User: The target is a DUF1127 domain-containing protein from Roseobacteraceae.

Target sequence: MAHALSNTSIGFGPNSSVSKLVTAFKTARARRAIFAQTYSELASLNDRELADIGVARSNIRAIAKKHAESAL

Starting nanobody, numbered sequentially: QVQLQESGGGLVQAGGSLRLSCAAAGRTDAISRIGWFRQAPGKEREFVGTMFLSTGLMYYADSVKGRFIISRDNAKNTVYLQMNSLKPEDTAVYYCAAVIRRPGSSDSERYWGQGTQVTVSS

Backbone model:
């Protein structure tokens, strides 16, 4: 199970293990927020507005997911 | 009210590039999206692409995807349409349109520019 950890150090610098975990968490939260905002904006469009831009209502979730994945 | 002015149209050879501009004035803080449409002679106006301003989402018609790029000047109320690898089939009058939502209303309003001619010769 555990090694002898007598020389363990916990870094708080920009590339430390803690900093990378915090960055990953913030990125995941930001991506979820972008998804929710994008989904809500597209879902609020009526049928005419969706037709104007060639978007099927069944595709709104996929479009919002792809945008959230590429925005960060 | 929102006023839109397109510019940047002209004559270009096939394979060339053009950049159109859409300058917005008036109640620009209420604009939710700015899009590009085009109309060739004898045809119905067709969707080209749009940018949703709050999310940054950009969505394009399949016929222009990968060739046309919408961008925005952060310091100006101007949206651009960069058109690359132009084809004679892209010949049309290009219009920008802005959609706004009036305060206290569930309805949106669409405002159109006057259009700019793009001619692609072979």
């Amino acid at each position: 199970m555990a090694h002898a950890l007598s020389n363990t150090s916990i870094g708080f610098g920009p590339n430390s293990s803690v900093s990378k975990l915090v960055t990953a968490f913030k990125t995941a939260r930001a991506r979820r927020a972008i998804f929710a905002q994008t989904y809500s904006e597209l879902a609020s469009l009526n049928d005419r507005e969706l037709a104007d831009i060639g978007v099927a209502r069944s595709n709104i979730r996929a479009i919002a997911k792809k945008h959230a994945e590429s925005a960060l | 009210q929102v006023q839109l002015q397109e510019s940047g149209g002209g004559l270009v050879q096939a394979g060339g590039s053009l950049r159109l501009s859409c300058a917005a004035a008036g109640r620009t803080d209420a604009i939710s999206r700015i899009g590009w449409f085009r109309q060739a002679p004898g045809k119905e106006r067709e969707f080209v692409g749009t940018m949703f301003l709050s999310t940054g989402l950009m969505y394009y018609a399949d016929s222009v995807k990968g060739r046309f790029i919408i961008s925005r000047d952060n310091a100006k109320n101007t949206v651009y349409l960069q058109m690359n690898s132009l084809k004679p089939e892209d010949t049309a009058v290009y219009y920008c349109a802005a959609v706004i939502r009036r305060p206290g209303s569930s309805d949106s309003e669409r405002y159109w520019g006057q259009g700019t001619q793009v001619t692609v010769s072979s």

All structures, and all gains, losses and neutral effects, are computed estimates rather than measurements.

What does F52P+R101S+R110S do in the first step?

Model: Predicted affinity falls sharply, and no reliable binding pose emerges. The binder gives up F52, which lies against target E41, L42 and L45, and R110, which pairs with target D52; its R101 only grazes target S44. Either larger loss could matter, but they cannot be separated here.

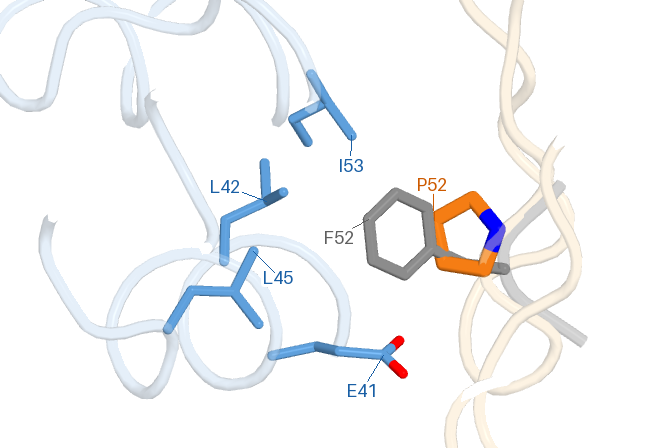
F52P overlaid on the earlier pose near target E41, L42 and L45, with the old side chain gray, the new one orange and target residues blue. The close-ups each come from a single predicted structure, whose polar contacts are dashed; some don't hold up in repeat predictions, and the text doesn't count them.

User: What about F52Y+S54F+G56F?

Model: It scores far below the start, with no dependable pose. The substitutions add a hydroxyl to binder F52 and put rings at two small CDR2 positions that skim target Q37, E41 and H67. Crowding is a possible cause.

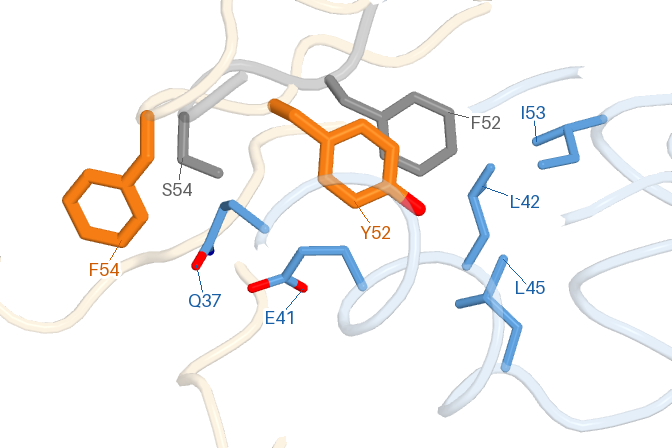
F52Y+S54F beside target Q37, E41, L42 and L45.

User: And Y59W?

Model: Predicted affinity is essentially unchanged. Like the tyrosine, the tryptophan rests on target V55 and I63. It also packs against target I53 and hydrogen-bonds to its backbone, without evident benefit, so the start remains the best design so far.

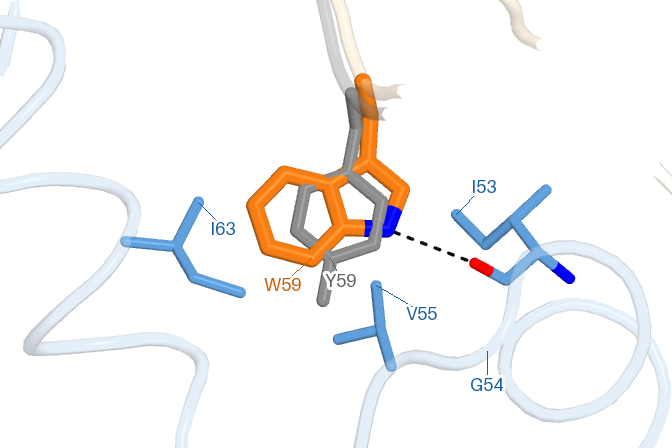
Y59W with target I53, V55 and I63.

User: How does S54R+T55V+L57F fare?

Model: It scores level with the start and is not kept. Binder R54 and R101 gain salt bridges to target E41 and E49, and binder F57 reaches target T38. However, valine at binder position 55 loses the threonine's backbone hydrogen bond to target H67. Gains and losses may cancel.

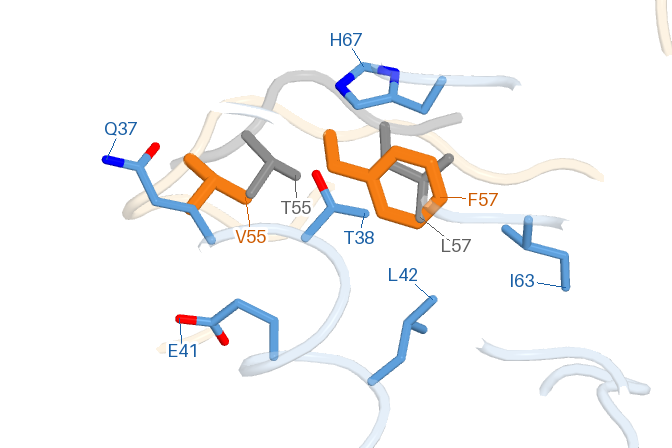
L57F+T55V among target Q37, T38, E41, L42 and H67.

User: What happens with S54T+Y59D?

Model: The modelled interaction gets much weaker. Binder T54 hydrogen-bonds to target E41, but D59 hardly reaches the target, giving up the tyrosine's packing on V55 and I63. A short, negative side chain probably suits that hydrophobic patch poorly.

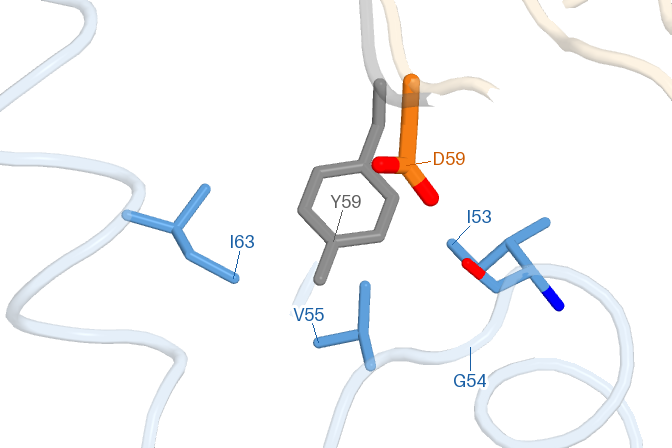
Y59D near target I53, V55 and I63.

User: And L57Q+Y59A?

Model: This is far inferior by the score, and its pose is uncertain. Binder L57 sits against target L42, I63 and H67, with Y59 covering target V55 and I63. Making one polar and shortening the other likely strips away much of that hydrophobic contact.

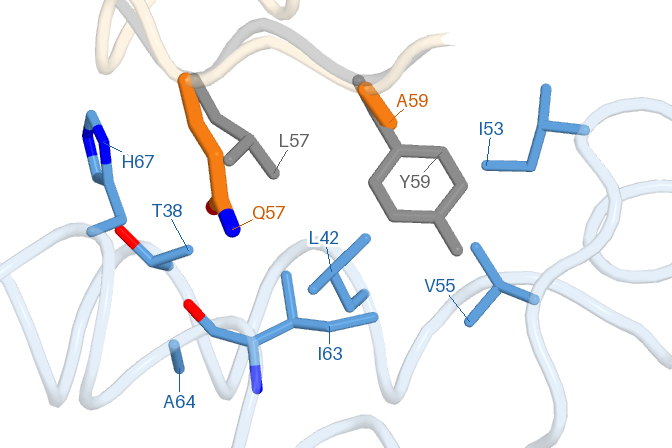
L57Q+Y59A laid onto the earlier pose, with target L42, V55, I63 and H67.

User: What does Y59R do?

Model: Predicted affinity rises, making this the best design so far. The arginine leaves target I63 but still packs on V55 and hydrogen-bonds to the backbone of G54. Binder T50 also gains contact with target I53. Arginine's length plausibly lets it combine packing with a polar bond.

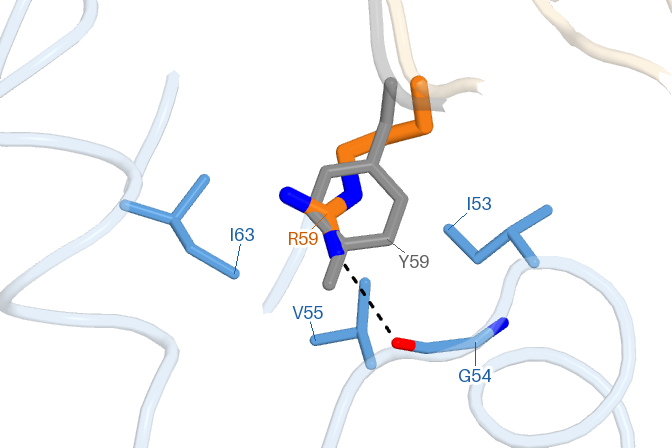
Y59R beside target G54, V55 and I63.

User: Building on that, what about G56H+R101N?

Model: The modelled interaction holds steady, and neither substitution is kept. Binder position 56 just brushes target H67 either way, while position 101 loses a faint contact with target S44. Both seem peripheral in this design.

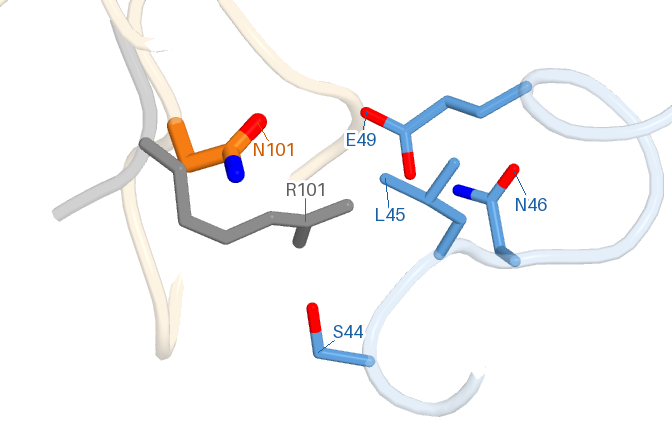
R101N near target S44, N46 and E49.

User: What does R33S do in CDR1?

Model: The variant is predicted to bind more weakly. Binder R33 forms a salt bridge with target E49, whereas the short, neutral serine makes no lasting contact. That charge pair appears to matter.

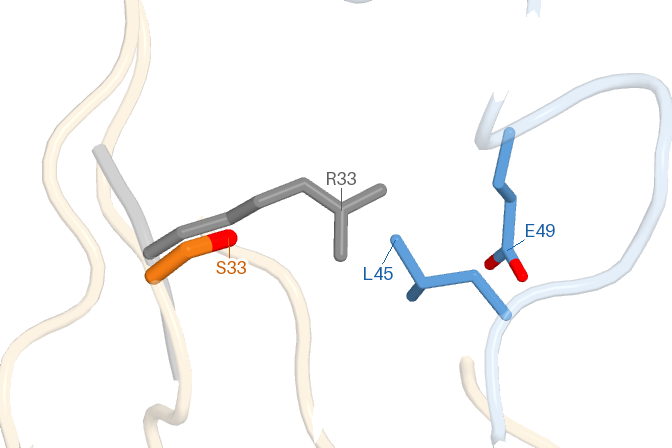
R33S with target L45 and E49.

User: And L57Y+R59H?

Model: It scores below the best design so far. Binder Y57 adds contact with target T38, and H59 bonds to the backbone of target I53 instead of G54. Binder positions 55 and 57 both lose backbone hydrogen bonds to target H67, which may outweigh the added packing.

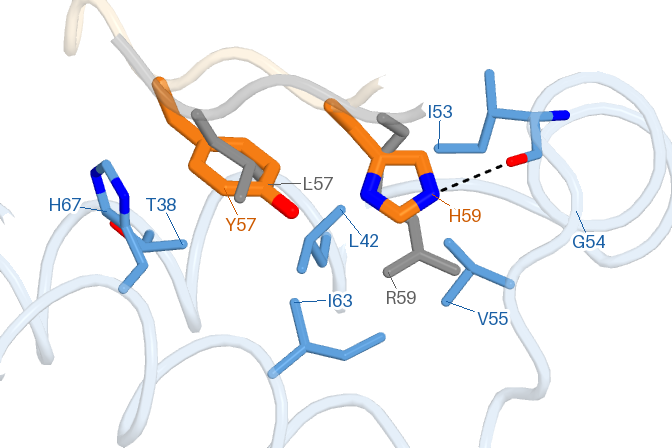
L57Y+R59H among target T38, I53, G54 and H67.

User: How about S54R+L57F+S106T?

Model: Predicted affinity falls. Binder position 54 loses the serine's hydrogen bond to target Q37, and this time the arginine forms no salt bridge. Binder F57 reaches target T38 but lacks the leucine's backbone bond to H67, while binder T106 only skims target N46. The lost bonds may explain the drop.

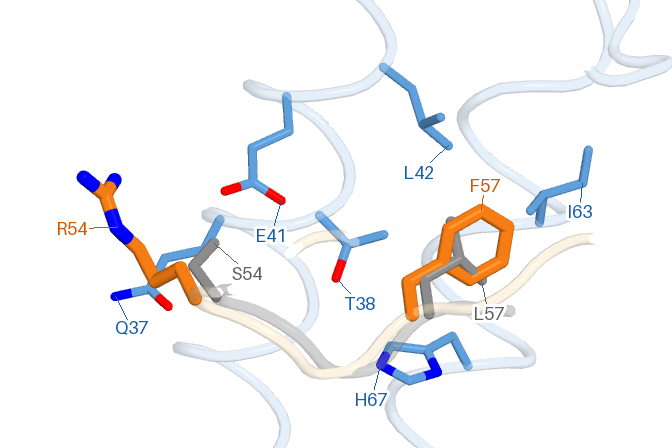
L57F+S54R near target Q37, T38, E41 and H67.

User: What does L57F do alone?

Model: The modelled interaction gets much weaker. The ring again adds target T38 and loses the backbone bond to H67, while binder T55 loses its own packing on target T38. The ring may displace its neighbor, though the contacts don't explain why this fares worse than the previous step.

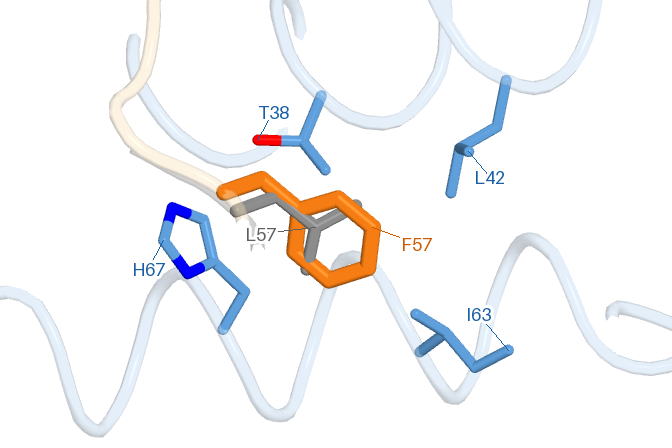
L57F with target T38, L42, I63 and H67.

User: And S54T alone?

Model: It ties with the best design so far and is not kept. The binder's hydroxyl switches its hydrogen bond from target Q37 to E41, apparently an even trade. This also points to Y59D as the likelier problem in S54T+Y59D.

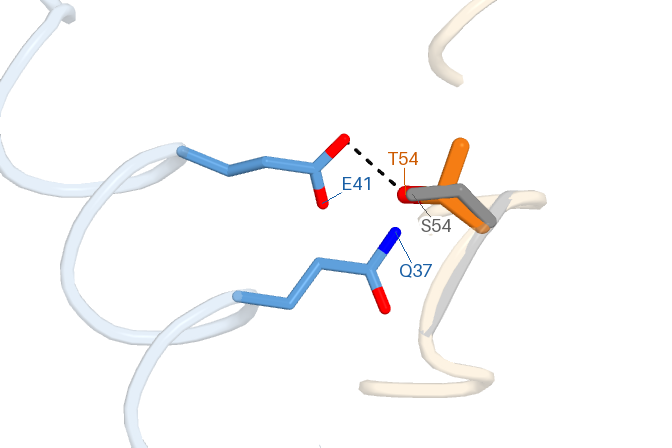
S54T with target Q37 and E41.

User: What about T55Y?

Model: It is predicted to bind far more weakly, with no trustworthy pose. Binder T55 fits against target Q37 and T38 and makes a backbone hydrogen bond to H67. A tyrosine may be too large there.

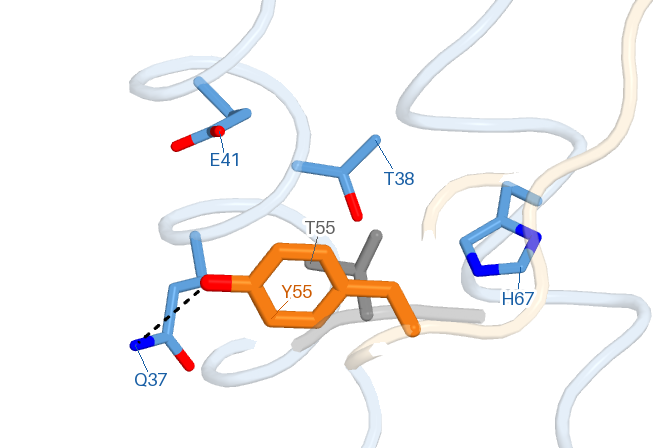
T55Y near target Q37, T38 and H67.

User: How does R33K fare?

Model: Predicted affinity falls steeply. Despite its positive charge, the lysine loses the salt bridge to target E49 and merely grazes target L45. Arginine's reach and broad, charged tip seem necessary, although the contacts don't explain why lysine does worse than serine.

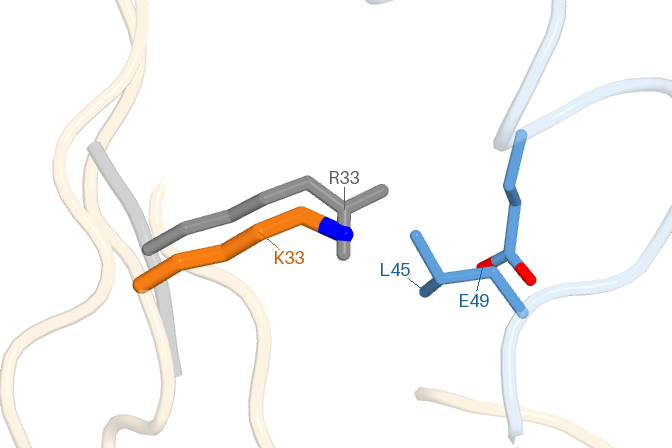
R33K beside target L45 and E49.

User: And S32N+G56A?

Model: The score hardly moves, so neither is kept. Binder N32 turns a faint contact with target E41 into a hydrogen bond, and A56 still only brushes target H67. A new polar bond may gain little when it replaces bonds to water.

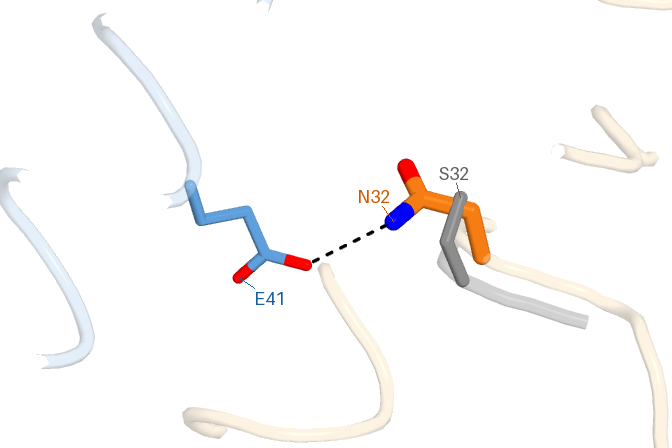
S32N with target E41.

User: What happens with T55I+L57F+R59Y?

Model: It is superior by the score and becomes the best design so far. Binder I55 packs against target Q37 and E41, F57 against target T38, L42 and H67, and the restored Y59 against target V55 and I63. The backbone bonds to target H67 and G54 disappear, as does some packing on I53. Since L57F alone scores poorly, the ring's value seems to depend on its neighbors, but no single substitution can take the credit.

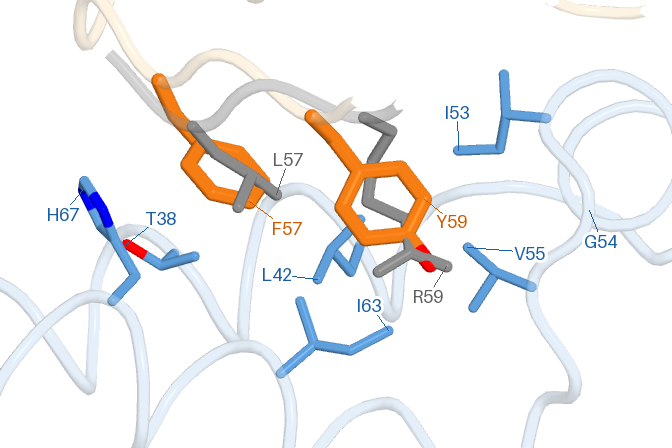
L57F+R59Y among target T38, L42, V55, I63 and H67.

User: From there, what about S54R+M58P?

Model: This is predicted to bind more tightly, and both substitutions are kept. Binder R54 replaces the serine's hydrogen bond to target E41 with a salt bridge, and binder I55 gains packing on target T38. Binder position 58 has no steady target contact before or after, though proline may stiffen CDR2. Their separate contributions are unknown.

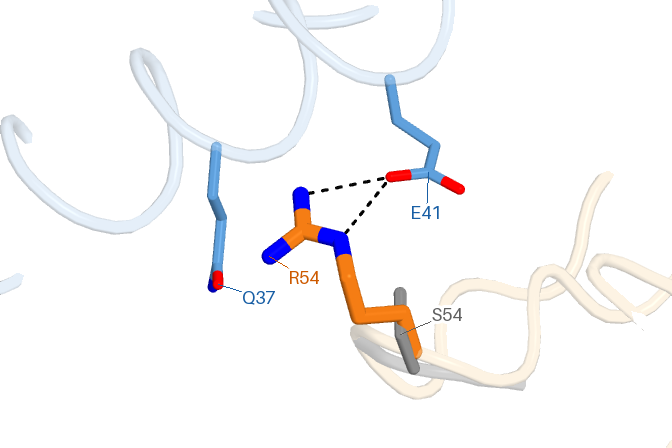
S54R beside target Q37 and E41.

User: Which design is best overall?

Model: The one from that step. It differs from the start by S54R+T55I+L57F+M58P, scores far above it and has a confidently predicted interface.

Final sequence: QVQLQESGGGLVQAGGSLRLSCAAAGRTDAISRIGWFRQAPGKEREFVGTMFLRIGFPYYADSVKGRFIISRDNAKNTVYLQMNSLKPEDTAVYYCAAVIRRPGSSDSERYWGQGTQVTVSS

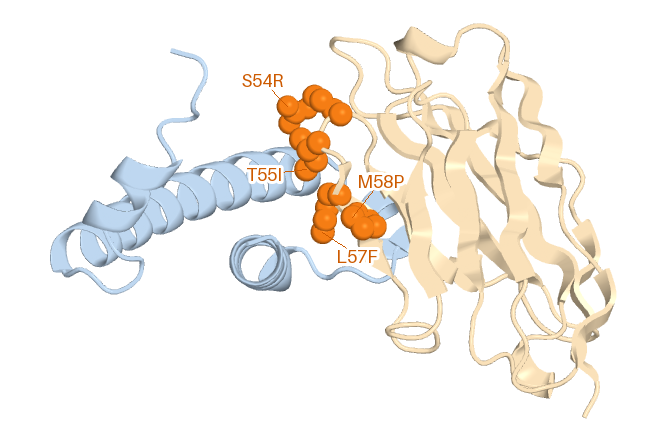
The final complex, with the target pale blue, the binder pale orange and side chains that differ from the start as orange spheres.

User: What does this target want from a binder?

Model: The predictions favor hydrophobic CDR2 side chains against the target's helices and the loop residues beside them. Binder F52 covers target L42 and L45, I55 and F57 work as a combination around target T38, and Y59 covers target V55 and I63. Arginine also serves at binder position 59 when leucine occupies 57. Framework F47 adds packing on target I53.

They also favor arginines facing the target's acidic residues, most clearly binder R33 with target E49. Binder R54 pairs with target E41, R101 with target E49, and R110 with target D52, though none of these three is tested alone.

The predictions disfavor lysine or serine at binder position 33, tyrosine at 55, and F57 alongside T55 and R59. Combinations that replace binder F52 or put aspartate or alanine at 59 also score poorly, and an extra hydrogen bond does not by itself ensure higher predicted affinity.